# Substitutions in a minibinder against a PatA-like protein

The target was the PatA-like N-terminal domain-containing protein from Leptolyngbyaceae.

Target sequence: MNPEMTKLTHDLMALSQQRATGELVVRYKNEAVPAWKLYFYMGRLVYATGGSHSVRRWYRAIKQHCPDLLNSSWLNNANATEQPWEVDLLNQMVAQNLITTAQAKLITQSIVQEVMFALIEETVPDQSVETQCQNCPT

Starting binder: MTEKEALATLFLFLFEGKISNREFVEVMQAFLAGEEDNESVRRILEEARRFWKEKGKEYREYYS

The two are predicted to dock like this:
Amino acid sequence: MNPEMTKLTHDLMALSQQRATGELVVRYKNEAVPAWKLYFYMGRLVYATGGSHSVRRWYRAIKQHCPDLLNSSWLNNANATEQPWEVDLLNQMVAQNLITTAQAKLITQSIVQEVMFALIEETVPDQSVETQCQNCPT
Amino acid sequence: MTEKEALATLFLFLFEGKISNREFVEVMQAFLAGEEDNESVRRILEEARRFWKEKGKEYREYYS
Repeated sequence: MNPEMTKLTHDLMALSQQRATGELVVRYKNEAVPAWKLYFYMGRLVYATGGSHSVRRWYRAIKQHCPDLLNSSWLNNANATEQPWEVDLLNQMVAQNLITTAQAKLITQSIVQEVMFALIEETVPDQSVETQCQNCPT
Repeated sequence: MTEKEALATLFLFLFEGKISNREFVEVMQAFLAGEEDNESVRRILEEARRFWKEKGKEYREYYS
């Protein structure tokens, strides 16, 4: 029996080989769930977001790496003006000296780790994952 | 370790700069083929198995 590679595995390996830059959108067929978005620069993942529970994931990362901000007025009133909203907020927090660049990196790493875990846990054996790269080289 | 677990873990290693783009593709190809004869491939896969064993428990608790 030949091993079967999933479409997601093929797409990620191809993006890495091609040193692609852009956004990969991962979406389940037949479901109205939020898509996952993976951001690449020269074949390396630089951020990941989307899917369900993104707000819970954000606060989990904040609790882990800068817990003093959990109940701050700043975080309660924070507004992102750009997408991805998590990156926009982290940039504002660094610019206002609420966190260090090292903390922002740790928060980003925690979010990306959880996204990758959630992405593979939500792919079930009988469902196809539809991927689309918006700026991939052809 | 399943294909999905290997994919996620090795891609995270790529994200964190622990492995190169070439290493990611090479190790994934070797894993899918069931061929771990190369020393560097074997070392990377063993680290990935250890990482997933530790982190998989934590993340499953979030979604159980």

However plausible, the structures and binding effects described here were predicted, not measured.

Round 1. The binder bearing phenylalanine in place of Leu14, valine in place of Asn21 and phenylalanine in place of Trp52 was predicted to bind far less tightly than the starting design, the initial reference. Leu14's backbone had hydrogen-bonded to target Arg44, Asn21 had bonded to target Ser16 and Gly43, and Trp52 had rested against target Phe117 and Ile120. The variant could not be placed reliably, leaving the cause unresolved.

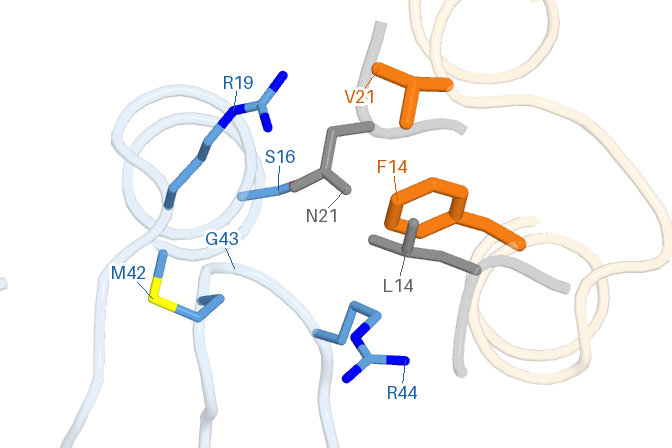
Valine in place of Asn21 and phenylalanine in place of Leu14, with old side chains gray, new ones orange, and target residues including Ser16 and Arg44 blue. Only one of the repeated predictions is pictured each time, with dashes for its possible hydrogen bonds; only those that persist from model to model count as bonds in the text.

Round 2. Threonine in place of Leu12, phenylalanine in place of Leu14 and histidine in place of Tyr59 registered a large regression in predicted binding. No dependable complex emerged. Leu12 had touched target Val112, Gln113 and Met116, and Tyr59 target Gln113, Glu114 and Phe117. Smaller, more polar residues may have covered that helix poorly, although Phe14, shared with round 1, was also suspect.

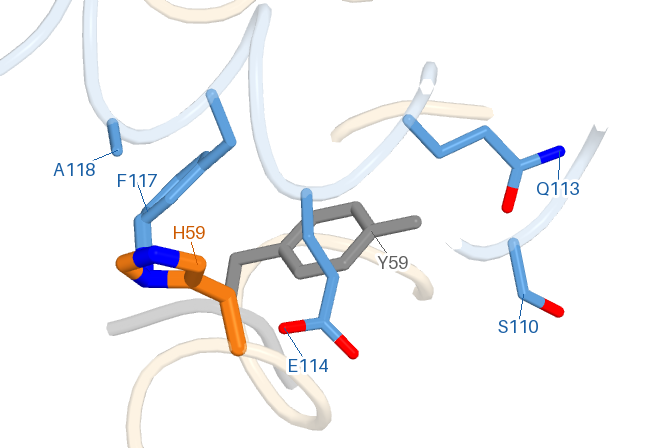
Histidine in place of Tyr59, with target Gln113, Glu114 and Phe117.

Round 3. Proline in place of Asn21 left predicted complex formation essentially unaffected, and the reference stood. Hydrogen bonds to target Ser16 and Gly43 gave way to packing against them and target Arg44, while binder Ile19 gained a backbone hydrogen bond to that arginine. These changes may have balanced out.

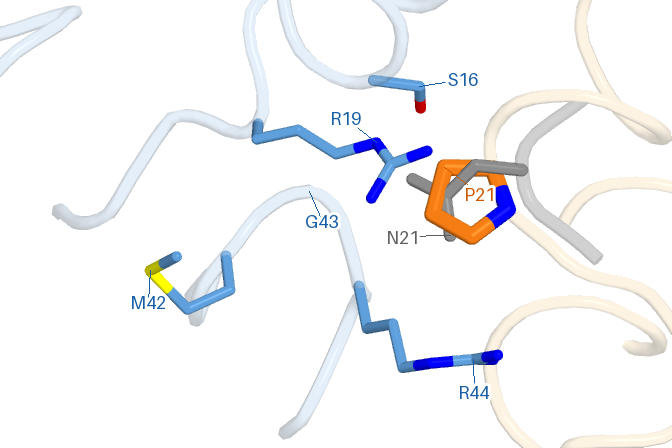
Proline in place of Asn21, with target Ser16, Arg19, Gly43 and Arg44.

Round 4. Next came threonine in place of Ser40, which did not appreciably change predicted binding and was dropped. Neither residue made lasting target contact from this position in the third helix, although binder Asn21 lost its contact with target Arg19.

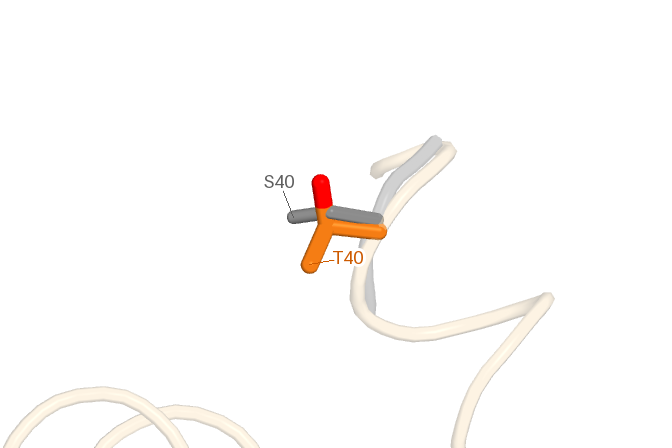
Threonine in place of Ser40, with no target residue nearby.

Round 5. With phenylalanine in place of Ile19, modelled binding held steady and the reference stayed. This loop residue had only grazed target Arg44, and the ring found no stable partner. Elsewhere, binder Phe11 gained target Ile120 while Leu7 lost target Leu8 and Thr9.

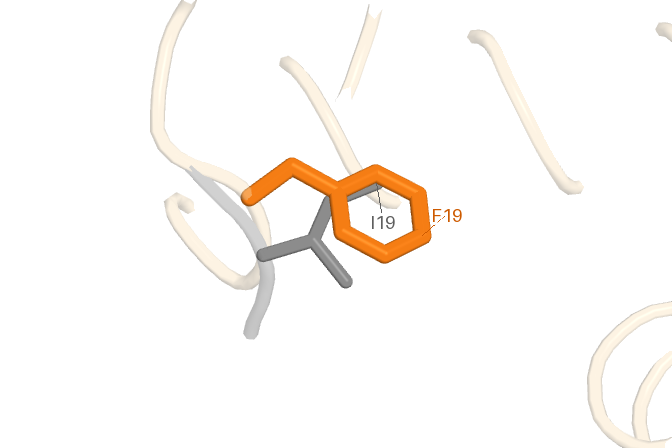
Phenylalanine in place of Ile19, with no target residue close enough to draw.

Round 6. Assessed with glycine in place of Tyr59, the binder underperformed the reference in predicted binding. Tyrosine had hydrogen-bonded to target Gln113 and lain against target Gln113, Glu114 and Phe117. Glycine kept none of this, suggesting that the ring mattered, though glycine can also destabilize a helix.

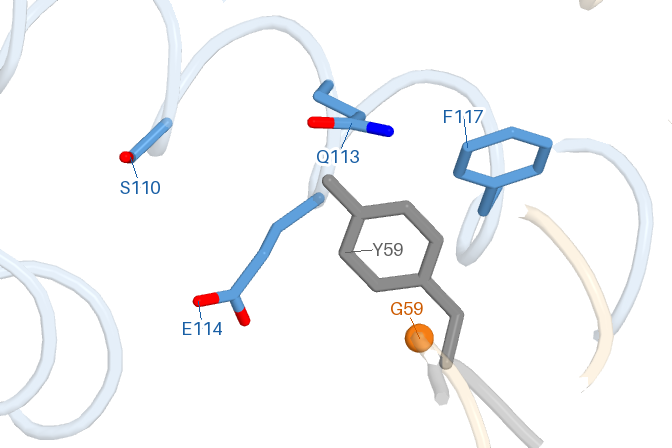
Glycine in place of Tyr59, with target Gln113, Glu114 and Phe117.

Round 7. The binder bearing isoleucine in place of Thr9, proline in place of Asn21 and lysine in place of Glu46 was predicted to engage the target more tightly and became the reference. Pro21 nestled against target Ser16, Arg19, Gly43 and Arg44, while positions 9 and 46 had no persistent contacts before or after. Binder Leu14 gained packing with target Arg44, and Phe15 with target Thr108. Proline alone had been neutral, so the gain presumably involved one or both companions.

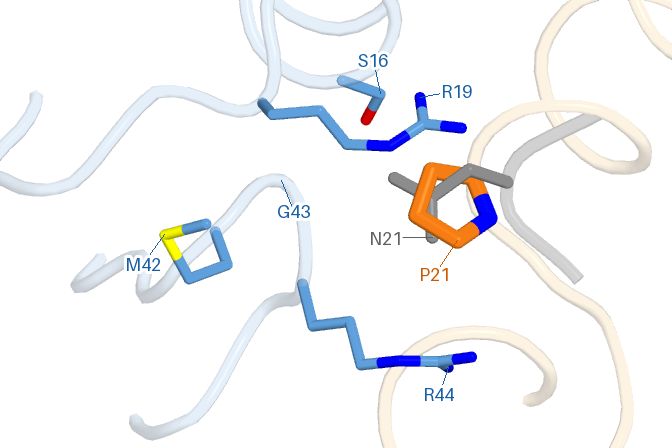
Proline in place of Asn21, beside target Ser16, Arg19, Met42, Gly43 and Arg44.

Round 8. Aspartate in place of Leu7, asparagine in place of Glu16 and leucine in place of Pro21 marked a steep regression in predicted binding, with no trustworthy pose. Leu7 had lain against target Leu8, Thr9 and Leu12, where burying a charge would probably be costly. Glu16 had scarcely reached the target, but replacing Pro21 could also have contributed.

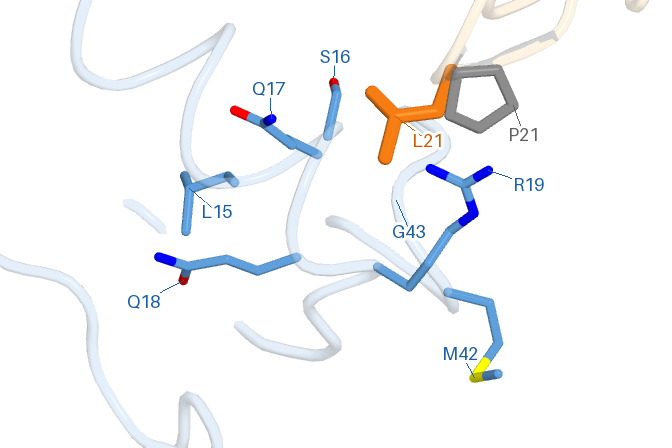
Leucine in place of Pro21, overlaid on the earlier pose near target Ser16, Gln17 and Arg19.

Round 9. Tyrosine in place of Trp52 was predicted to disfavor complex formation. Tryptophan had leaned on target Phe117, whereas tyrosine held no steady contact. The larger indole ring probably supplied reach that tyrosine lacked.

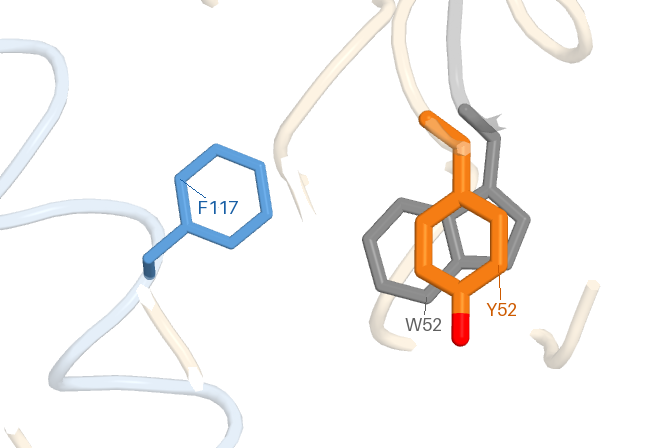
Tyrosine in place of Trp52, with target Phe117.

Round 10. Then came arginine in place of Lys4, glutamine in place of Ala8 and phenylalanine in place of Leu14, which hurt predicted binding badly and left the pose uncertain. Lys4 had hydrogen-bonded to the backbone of target Glu122. Ala8 had fitted against target Met116 and Ile120, perhaps leaving no room for a longer, polar residue. Phe14 again accompanied a large loss without being tested alone.

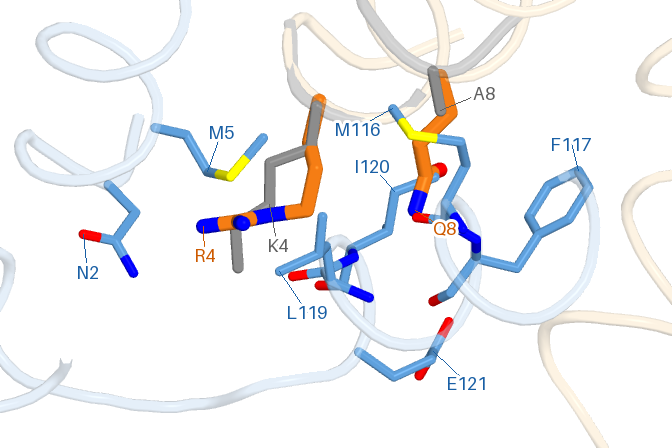
Arginine in place of Lys4 and glutamine in place of Ala8, overlaid on the earlier pose near target Met5, Met116 and Ile120.

Round 11. With glycine in place of Lys4, lysine in place of Phe11 and glutamate in place of Ser20, modelled binding deteriorated sharply. Lys11 kept the ring's neighbors, target Leu12, Phe40, Leu45 and Met116, and hydrogen-bonded to target Ser16, but its charge probably suited this oily pocket poorly. Gly4 lost the bond to target Glu122. A new salt bridge from Glu20 to target Arg44 did not rescue the combination.

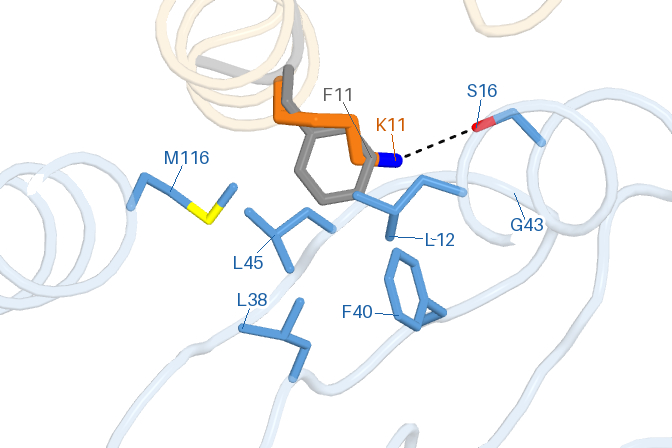
Lysine in place of Phe11, with target Leu12, Ser16, Phe40, Leu45 and Met116.

Round 12. Assessed with glutamate in place of Val25, the binder outperformed the reference in predicted binding and replaced it. Valine had touched target Met13 and Gln17, while glutamate touched only Met13. The pose shifted, bringing binder Leu7 against target Met5 and Ile120 and letting Lys4 hydrogen-bond to the backbone of target Glu121. Since Glu25 formed no salt bridge, the benefit may have come from this repositioning.

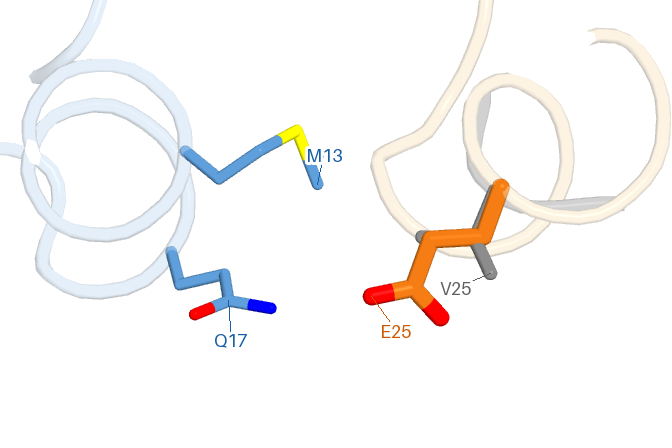
Glutamate in place of Val25 near target Met13 and Gln17, with the old binder overlaid on the new pose.

Round 13. The binder bearing aspartate in place of Glu5, alanine in place of Val27 and isoleucine in place of Leu32 was predicted to bind more tightly and became the reference. Position 5 only brushed target Phe117 before and after, and the other two had no lasting target contact in either design. The contacts did not explain the gain.

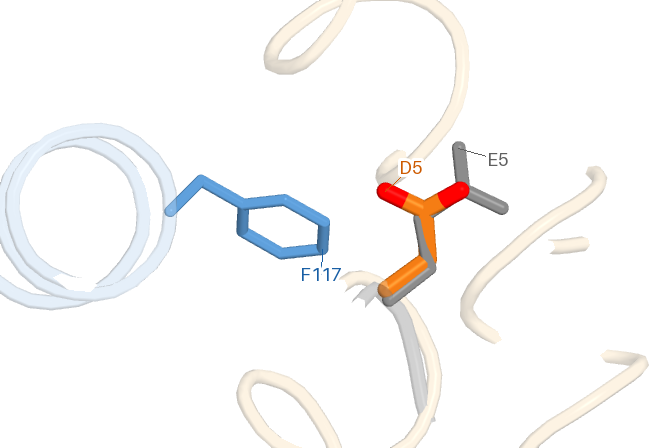
Aspartate in place of Glu5, with target Phe117.

Round 14. Phenylalanine in place of Tyr62 registered essentially no change in predicted binding and was not kept. Both rings lay against target Arg60 and Glu114, suggesting that the hydroxyl was dispensable.

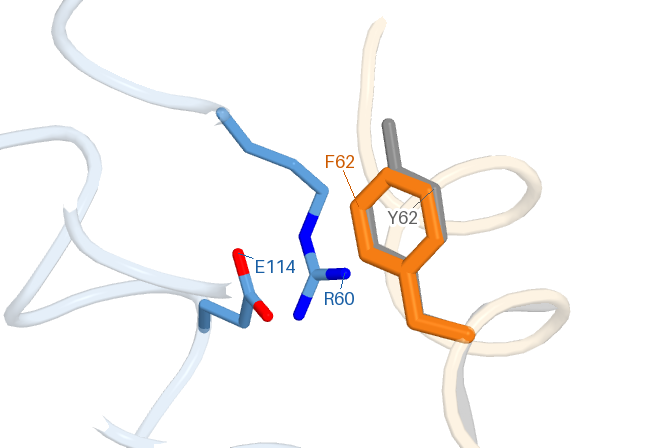
Phenylalanine in place of Tyr62, with target Arg60 and Glu114.

Round 15. Arginine in place of Lys4, phenylalanine in place of Leu12 and tryptophan in place of Tyr59 were predicted to disfavor complex formation strongly. Arg4 still hydrogen-bonded to the target backbone. Phe12, however, traded target Met116 and Phe117 for Val112, and Trp59 lost the hydrogen bond to target Gln113. The bulkier rings may have disrupted a close fit, though no substitution was isolated.

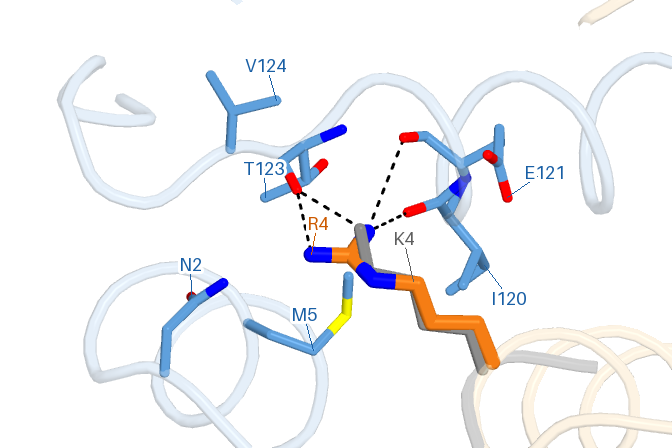
Arginine in place of Lys4, with target Ile120, Glu121 and Thr123.

Round 16. Histidine in place of Ile9, arginine in place of Lys55 and arginine in place of Tyr59 followed, and they hurt predicted binding severely. His9 retained contact with target Phe117, and Arg55 gained a hydrogen bond to target Gln109. Arg59 met target Gln64, abandoning Gln113, Glu114 and Phe117. As with glycine at this position, uncovering that patch plausibly contributed.

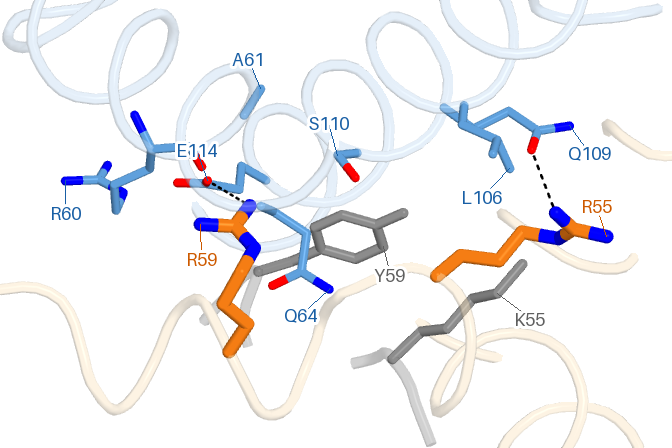
Arginines in place of Tyr59 and Lys55 near target Gln64, Gln109 and Glu114, with the old binder overlaid on the new pose.

Round 17. With threonine in place of Ser40, now on the newer reference, modelled binding again held steady. The position still lacked stable target contacts, and serine stayed.

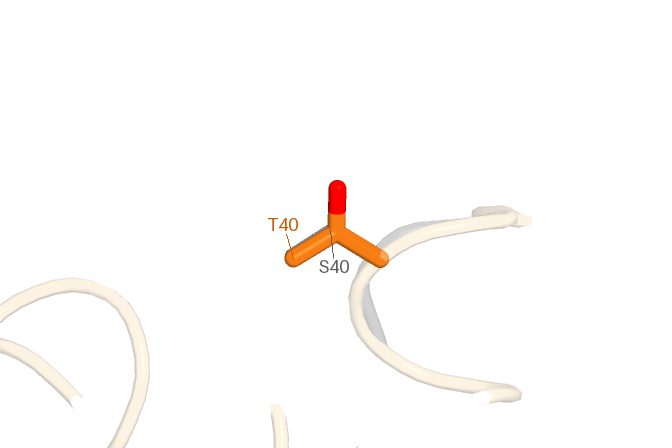
Threonine in place of Ser40, with no target residue in view.

Round 18. Assessed with threonine in place of Tyr63, the binder performed much like the reference in predicted binding and was not kept. Tyrosine had hydrogen-bonded to target Arg60 and Glu114 and touched target His53 and Ala118, while threonine simply touched target Ala118 and Glu121. Near the binder's end, those bonds may have been worth little against competing water.

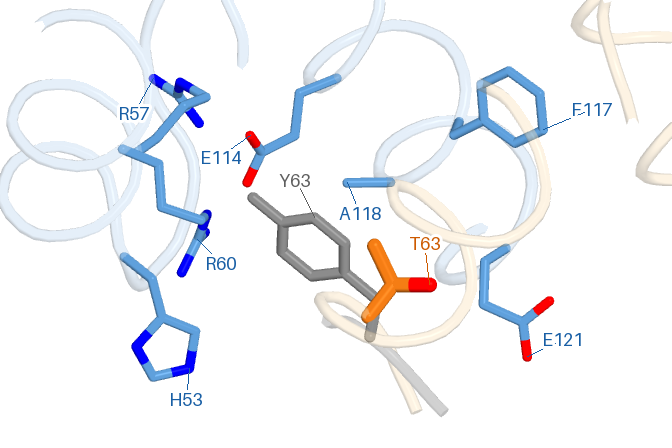
Threonine in place of Tyr63, with target His53, Arg60, Glu114, Ala118 and Glu121.

The best design came from round 13 and was predicted to bind far better than the start. It carried Asp5, Ile9, Pro21, Glu25, Ala27, Ile32 and Lys46.

Final binder: MTEKDALAILFLFLFEGKISPREFEEAMQAFIAGEEDNESVRRILKEARRFWKEKGKEYREYYS

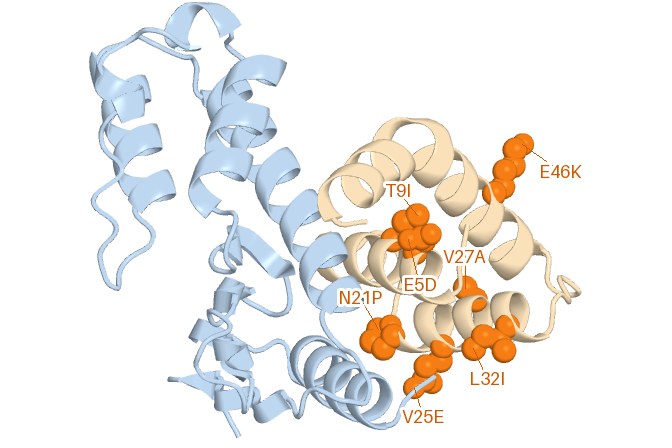
The final complex, with the target pale blue, the binder pale orange and substituted side chains as orange spheres.

The predictions favored a hydrophobic face on the binder's first helix. Leu7, a small Ala8, Ile9 and Leu12 together covered target Met5, Met116, Phe117 and Ile120, while Phe11 and Phe15 covered the region around target Leu12, Phe40 and Leu45. Lys4 reached the target backbone, and Pro21 and Glu25 met target Gln17 and Met13, respectively. Single substitutions gave the clearest support for glutamate at binder position 25, tryptophan at 52 and tyrosine at 59, whereas positions 19, 40, 62 and 63 tolerated the changes tried. The predictions disfavored shrinking residues 52 and 59. Less certainly, because these changes came in combinations, they also argued against charge at 7, 11 or 59 and extra bulk at 8, 12, 14 or 59.